# Designing a nanobody against a DeoR-like helix-turn-helix domain

How does a binder grip a surface that is both oily and charged? The target here is a DeoR-like helix-turn-helix domain-containing protein from Streptomyces. Its site mixes helical leucines and isoleucines with arginines and glycine-rich loop segments, so a binder must cover hydrocarbon without leaving buried charges or backbone groups unpartnered.

Target sequence: MPEQITRRGWLLLAIQGEPGPISTGRAEQLLATTPWSCHRNTARKDLRALHRRGLLRAVEANGRRTYTPTITGGGAG

The starting binder is a 115-residue nanobody: QVQLQESGGGLVQAGGSLRLSCAVSGITSSNYNMYWYRQAPGKQRELVAIILVGVGTFYADSAKGRFTISRDNTKNTVYLQMDNLKPEDTAVYYCNAESNDRDYWGQGTQVTVSS

Modelled complex:
């Protein structure tokens, strides 16, 4: 079998397909469509990890934190 | 028990090349993400390069066009090819594996680039 994808890698790809910034709640909805076992904090932890690693940018507005991808498409360079 | 061992660091003149290796043991599948970080004295650790399995590779702006991350699953080893090295690339380089929401770190390898 070729290599599989991780939950966090999958989430990044899903976020790149979103029309705009996403919340933790939207990330929960996205992860809920997958077979991965997720706890109530999984989406928040995944978003924080992707942000800490520089793959997401955080936007704070009106007491809400949302995320957008920092990069488009990998592997070209 | 998961272990990561970096090698390939050393002293090199500006404009030169080095290839770092990170040998991974104790993870039985290739389903893990790999990261290279570096830390210069007195500075915060910074991300250099990423492999996200099933997604692709990504680079910090300071590394784009000069560094290449790659992976040999038959040797369970991840590489960082560093070309056109500059004195500001001087740092301890760390590999980091992400598997099952856990992070594993190597001990680091020193890279020193002289002008």
């Amino acid at each position: 079998m070729p290599e599989q994808i991780t939950r966090r890698g999958w989430l990044l790809l899903a976020i790149q397909g979103e029309p705009g910034p996403i919340s933790t709640g939207r990330a929960e909805q996205l992860l809920a469509t997958t077979p991965w076992s997720c706890h109530r904090n999984t989406a928040r932890k995944d978003l924080r990890a992707l942000h800490r690693r520089g793959l997401l940018r955080a936007v704070e507005a009106n007491g809400r934190r949302t995320y957008t991808p920092t990069i488009t498409g990998g592997g070209a360079g | 028990q998961v272990q990561l061992q970096e090698s390939g660091g050393g002293l090199v003149q500006a404009g030169g090349s080095l290839r770092l290796s990170c040998a991974v043991s104790g993870i039985t599948s290739s389903n893990y993400n790999m990261y290279w970080y570096r830390q210069a004295p007195g500075k915060q650790r910074e991300l250099v390069a990423i492999i996200l399995v099933g997604v692709g590779t990504f680079y910090a702006d300071s590394a784009k066009g000069r560094f290449t991350i790659s992976r040999d699953n038959t040797k369970n080893t991840v590489y960082l090819q560093m070309d056109n090295l500059k004195p500001e690339d001087t740092a301890v380089y760390y590999c980091n594996a992400e598997s099952n929401d856990r992070d594993y770190w190597g001990q680091g390898t020193q890279v020193t680039v002289s002008s």

All structures and outcomes here come from computational prediction, and none from an assay. Each round is compared with the parent sequence, meaning the best design so far. Numbering runs sequentially along each chain and follows no antibody scheme. Target residues are labelled as such, and all others belong to the nanobody.

## Round 1: G54M

G54, in CDR2, only grazes target E3, Q4 and I5. With methionine there, predicted affinity rises sharply. M54 lies against those same residues, and N31 gains a hydrogen bond to the backbone of target Q4. A long, flexible side chain probably fills space that glycine leaves empty. G54M joins the parent sequence.

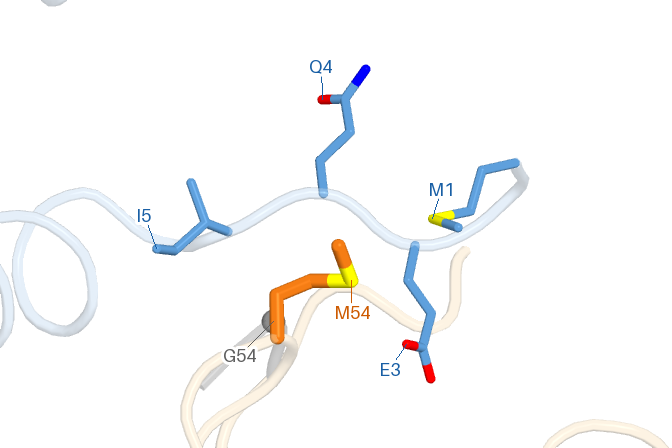
G54M beside target M1, E3, Q4 and I5, with the old side chain in gray, the new one in orange and target residues in blue. The close-ups each come from a single predicted structure, whose polar contacts are dashed; the discussion ignores those that don't recur across predictions.

## Round 2: T57R

T57, also in CDR2, hydrogen bonds to the backbone of target G75, partly through its own backbone. Arginine is predicted to be severely damaging and is dropped. The model cannot place the variant reliably, so there are no new contacts to read. A long side chain may be hard to fit where two backbones approach so closely.

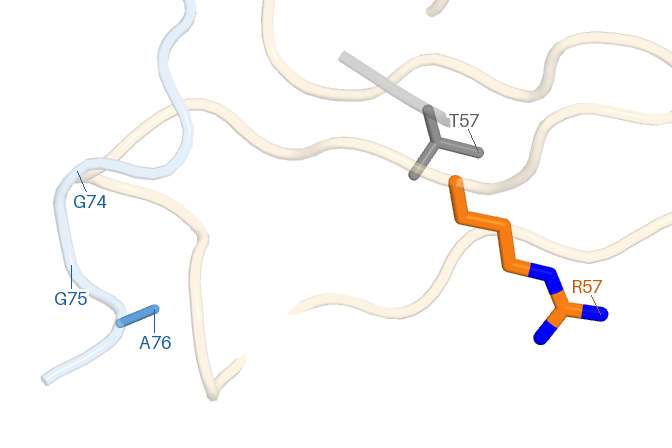
T57R near target G74, G75 and A76.

## Round 3: E98W

E98, in CDR3, forms salt bridges with target R8 and R53. The tryptophan variant scores far below the parent sequence, and its binding geometry is uncertain. Removing a carboxylate from between two arginines is a likely cost, and the bulky ring may add another. E98 stays.

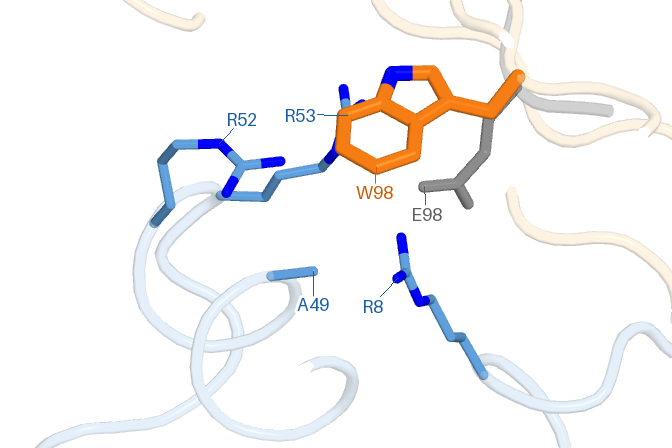
E98W laid onto the earlier design's pose, with target R8, A49, R52 and R53.

## Round 4: L52F, T57P and D101W

In CDR2, L52 contacts target L55 and T57 bonds to target G75. D101, in CDR3, pairs with target R7 but lies near the like charge of target D46. Together the mutations have a strongly negative predicted effect, and none is kept. No trustworthy complex emerges. Proline removes a backbone NH and tryptophan removes a charge, but this round cannot apportion blame among the three changes.

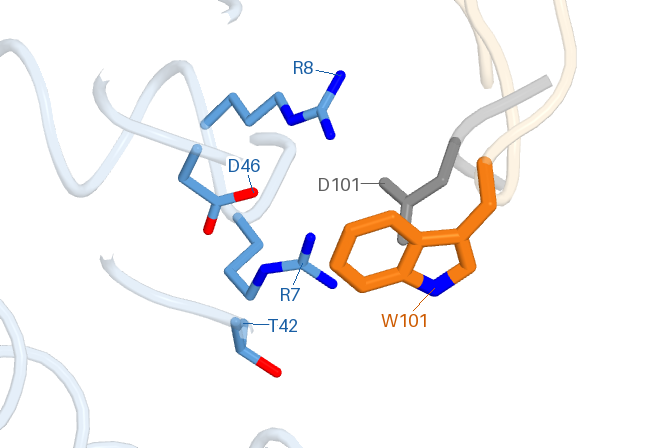
D101W superimposed on the earlier design's pose, with target R7, R8, T42 and D46.

## Round 5: F58L

F58, in CDR2, rests against target L55 and I71. Leucine underperforms badly in silico, leaving the model without a settled arrangement for the complex. Since both side chains are hydrophobic, the reach and flat face of the ring may be what matters. F58 is retained.

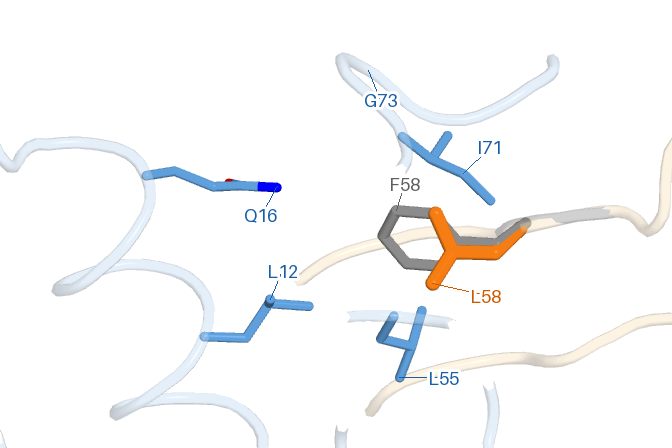
F58L placed on the earlier design's pose, with target L12, Q16, L55, I71 and G73.

## Round 6: M54G, T57A and R102E

M54 covers target E3, Q4 and I5, T57 bonds to target G75, and R102 in CDR3 has no steady partner. Predicted affinity falls steeply, so the parent sequence stands. G54 merely brushes target Q4, A57 makes a backbone hydrogen bond with target G74, and E102 remains unengaged. N33 also loses its hydrogen bond to target T6. Round 1 makes the loss of methionine a likely contributor, though no mutation is isolated here.

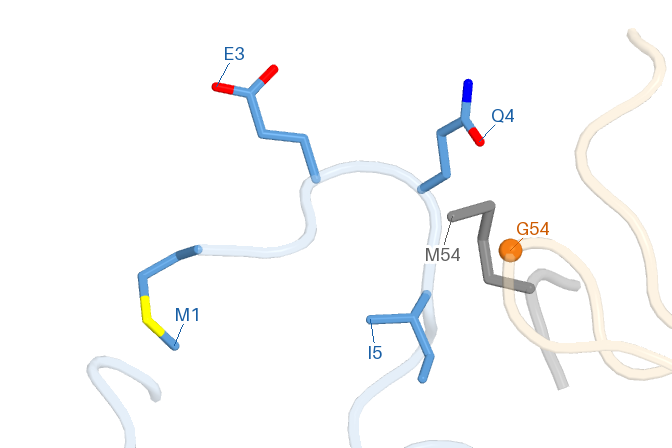
M54G with target M1, E3, Q4 and I5.

## Round 7: N96L

N96, in CDR3, hydrogen bonds to target R53. Leucine is predicted to be tolerated, scoring about level with the parent sequence, and is not adopted. L96 loses the bond and makes only marginal contact with the arginine, which suggests that asparagine's bond alone contributes little.

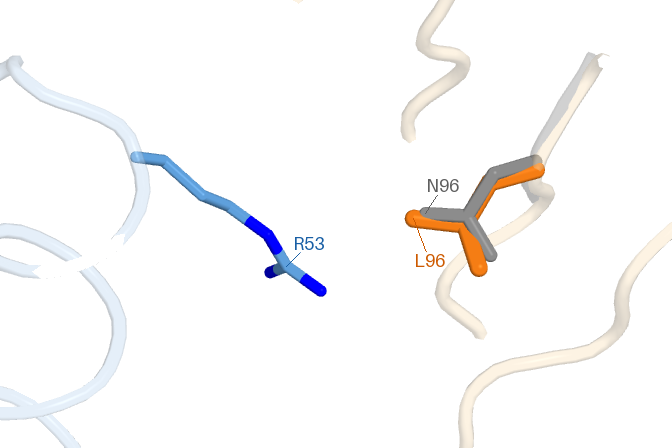
N96L next to target R53.

## Round 8: N31D

N31, in CDR1, touches target Q4 and hydrogen bonds to its backbone. Aspartate scores below the parent sequence and is set aside. D31 preserves both interactions, and N100 even gains bonds to target R7 and R8, so the contacts do not explain the decline. A new negative charge near target E3 is one possible cause.

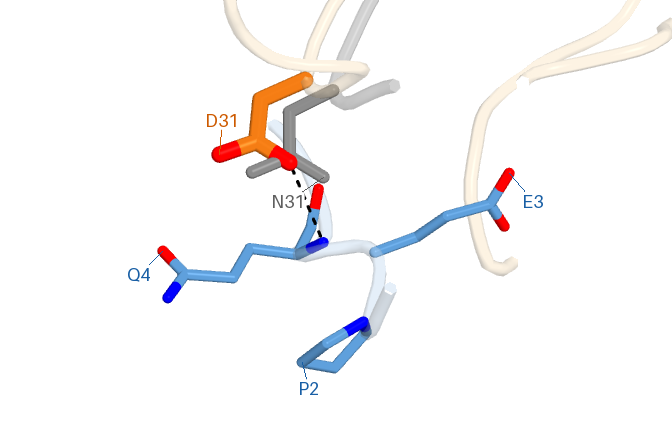
N31D alongside target P2, E3 and Q4.

## Round 9: T57I

T57 is still hydrogen bonded to the backbone of target G75. The predicted effect of isoleucine is strongly negative, and threonine stays. I57 loses that bonding and just skims target G77. Elsewhere, Y37 loses its bond to target R53, and F58 leaves target L55. As with arginine, extra bulk may keep the two backbones apart.

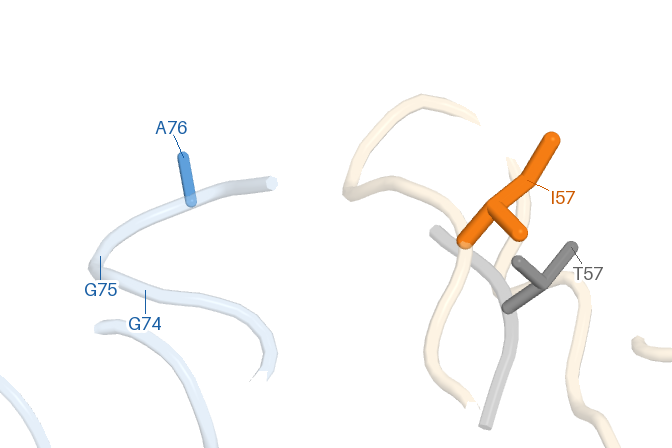
T57I near target G74, G75 and A76.

## Round 10: I50V, L52F and N96Y

I50 and L52, both in CDR2, contact target L55, while N96 bonds to target R53. This combination outperforms the parent sequence in silico, and all three mutations are carried forward.

The nanobody shifts on the target. V50 makes only light contact with target L55, but F52 spreads across target R8, G9, L12 and L55. Y96 both hydrogen bonds to target R53 and lies against it. N31 moves from target Q4 to P2, and N33 from target T6 to I5. Broader aromatic contact is a plausible reason for the gain, although this round cannot credit any single mutation.

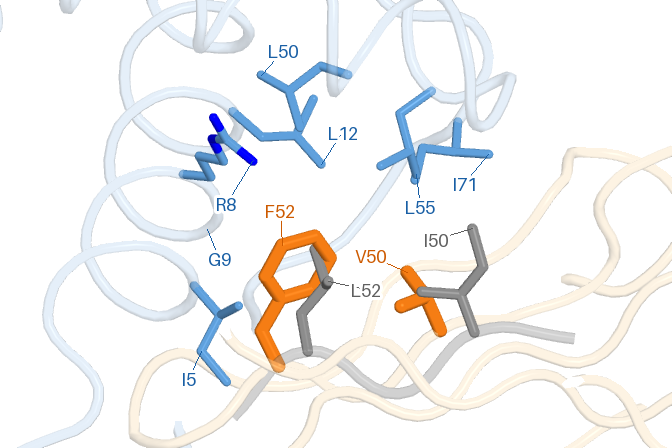
L52F and I50V with target I5, R8, G9, L12, L50, L55 and I71.

## Round 11: F52L, V53L and N100V

F52 covers target R8, G9, L12 and L55, and its CDR2 neighbour V53 touches target P2. N100, in CDR3, also meets target P2 and hydrogen bonds to target Q4 and I5. The trio is predicted to be highly damaging and is discarded. L52 scarcely reaches target G9 and L12, L53 meets target M1, and V100 touches target P2 and I5 without the hydrogen bonds. Lost ring contact and lost polar bonds could both matter.

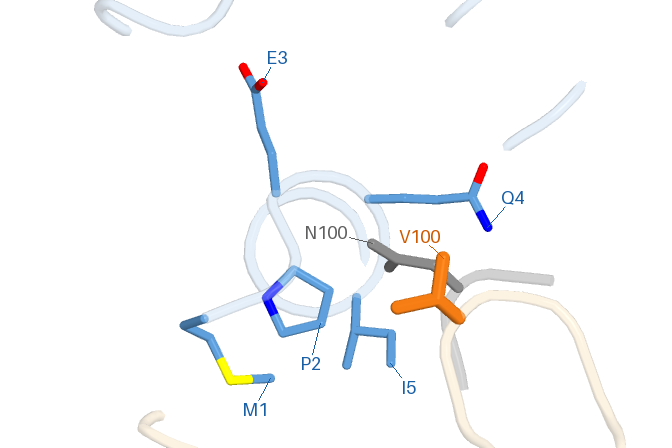
N100V with target M1, P2, E3, Q4 and I5.

## Round 12: S99I

S99, in CDR3, has only glancing contact with target I5. Isoleucine sends predicted affinity far down, so serine remains. I99 finds no steady partner, while E98 loses contact with target I5, and V53 and N100 with target P2. The larger side chain may disturb the loop while adding nothing to the interface.

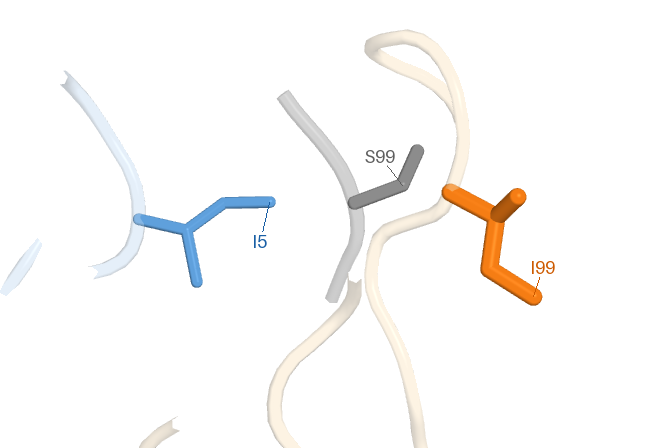
S99I beside target I5.

## Round 13: F52L

The ring of F52 spans target R8, G9, L12 and L55. Leucine, now as the only mutation, scores far below the parent sequence. Of those partners L52 keeps just target L12, the nanobody shifts, and N33 loses its hold on target I5. Because target G9 has no side chain, it probably leaves a shallow hollow on the helix that a ring fills better. F52 stays, now with direct evidence for its value.

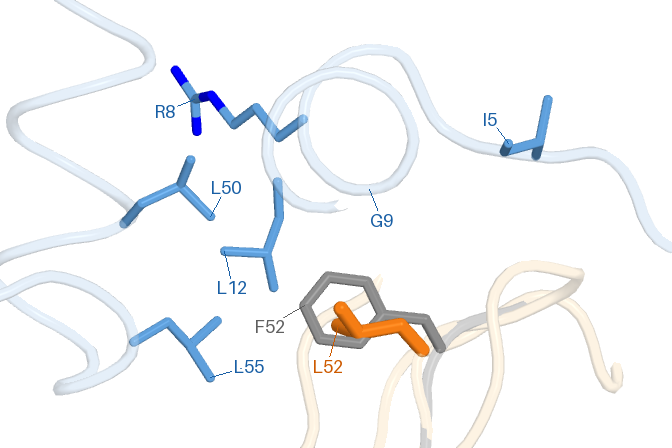
F52L with target I5, R8, G9, L12, L50 and L55.

## Round 14: T57A

In the current parent sequence, T57 makes a backbone-to-backbone hydrogen bond with target G74. Alanine is predicted to be advantageous and is carried forward. A57 keeps that bond, and V53 loses contact with target P2, so the contacts offer no clear explanation. A small side chain may let the backbones meet more easily, consistent with the arginine and isoleucine results. The same mutation was part of the losing set in round 6, a reminder that a combined result says little about each member.

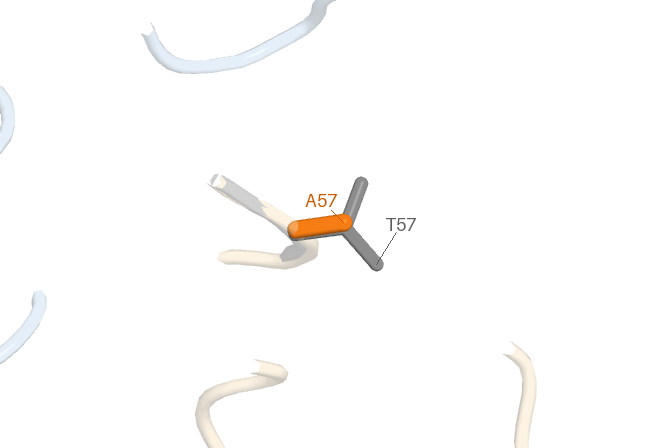
T57A, with no target residue close enough to be drawn.

## Round 15: S99L

S99 now lightly touches target Q4 and I5. Leucine underperforms in silico and is not kept. L99 has no persistent target contact, and N100 loses its hydrogen bonds to the backbone of target Q4 and I5. New contacts, from L47 to target I71 and from D101 to target Q4, apparently do not compensate. Again the cost seems to fall on neighbouring residues.

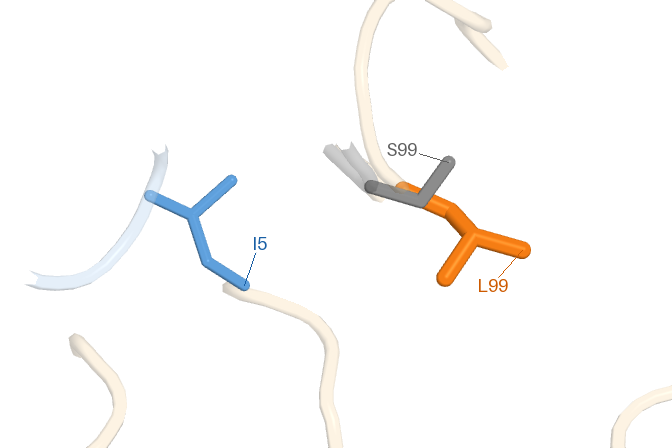
S99L beside target I5.

## Round 16: S99Q

Glutamine is a polar replacement for S99, which skims target Q4 and I5. The predicted effect is negative, and serine is retained. Q99 makes no lasting contact, N100 loses its backbone bond to target Q4, and N33 leaves target I5. With branched hydrophobic and polar replacements all losing, size looks like the common problem.

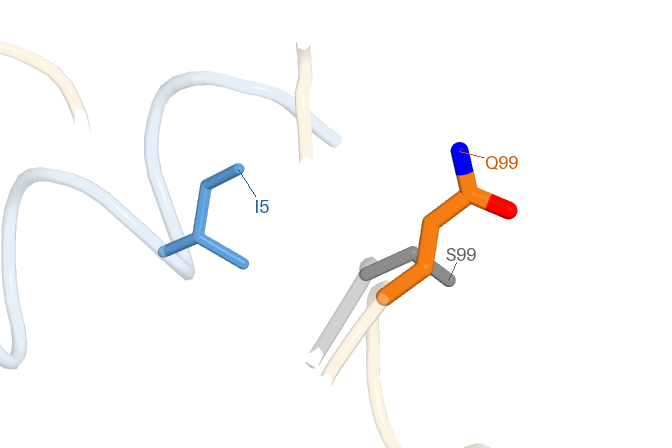
S99Q beside target I5.

## Round 17: Y96N

Y96 lies along target R53 and hydrogen bonds to it. Returning to asparagine lowers predicted affinity, so tyrosine stays. N96 keeps a hydrogen bond but loses the broader contact, and N100 loses its bonds to the backbone of target Q4 and I5. Together with the neutral leucine result, this suggests that the advantage comes from placing a ring against the arginine.

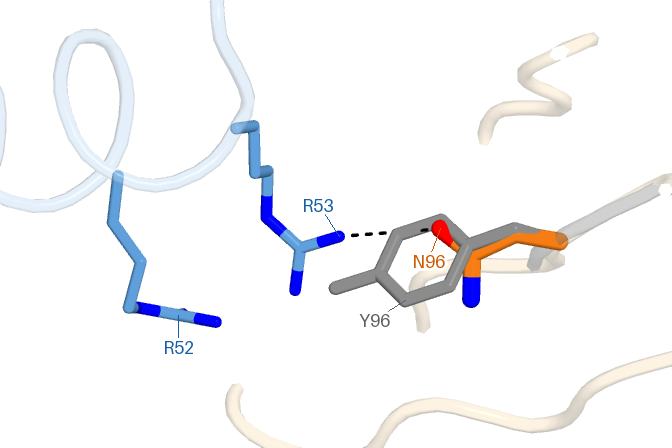
Y96N with target R52 and R53.

## The final design

The best design is the parent sequence from round 14, carrying I50V, L52F, G54M, T57A and N96Y: QVQLQESGGGLVQAGGSLRLSCAVSGITSSNYNMYWYRQAPGKQRELVAVIFVMVGAFYADSAKGRFTISRDNTKNTVYLQMDNLKPEDTAVYYCYAESNDRDYWGQGTQVTVSS

It scores far above the starting nanobody, and its interface is predicted with confidence.

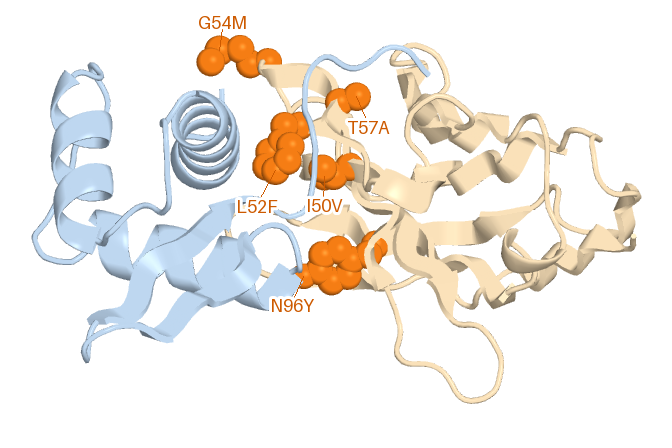
The whole final complex, with the target in pale blue, the binder in pale orange and side chains that differ from the start as orange spheres.

## What this target wants from a binder

The predictions favor broad hydrophobic coverage from CDR2. Phenylalanine suits position 52, over target G9, L12 and L55, and position 58, whose final partners include target L12, L13, Q16 and I71. Leucine is a poor substitute at either. Methionine is preferred to glycine at 54, where it ends up against target T6 and W36. V50 contacts target L55 but was never tested alone.

Around the target's arginines, the favored arrangement combines acids and rings. E98 bridges target R8 and R53, and tyrosine at 96 lies against target R53. Y35, Y37 and D103 engage that same target arginine, though their contributions are untested.

Near backbone hydrogen bonds, small side chains fare best. Alanine suits position 57, which bonds to target G74, and serine suits 99, beside the bonds from N100 to target Q4 and I5. The predictions argue against bulk at 57 or 99, tryptophan in place of E98 and, in the earlier pose, aspartate at 31.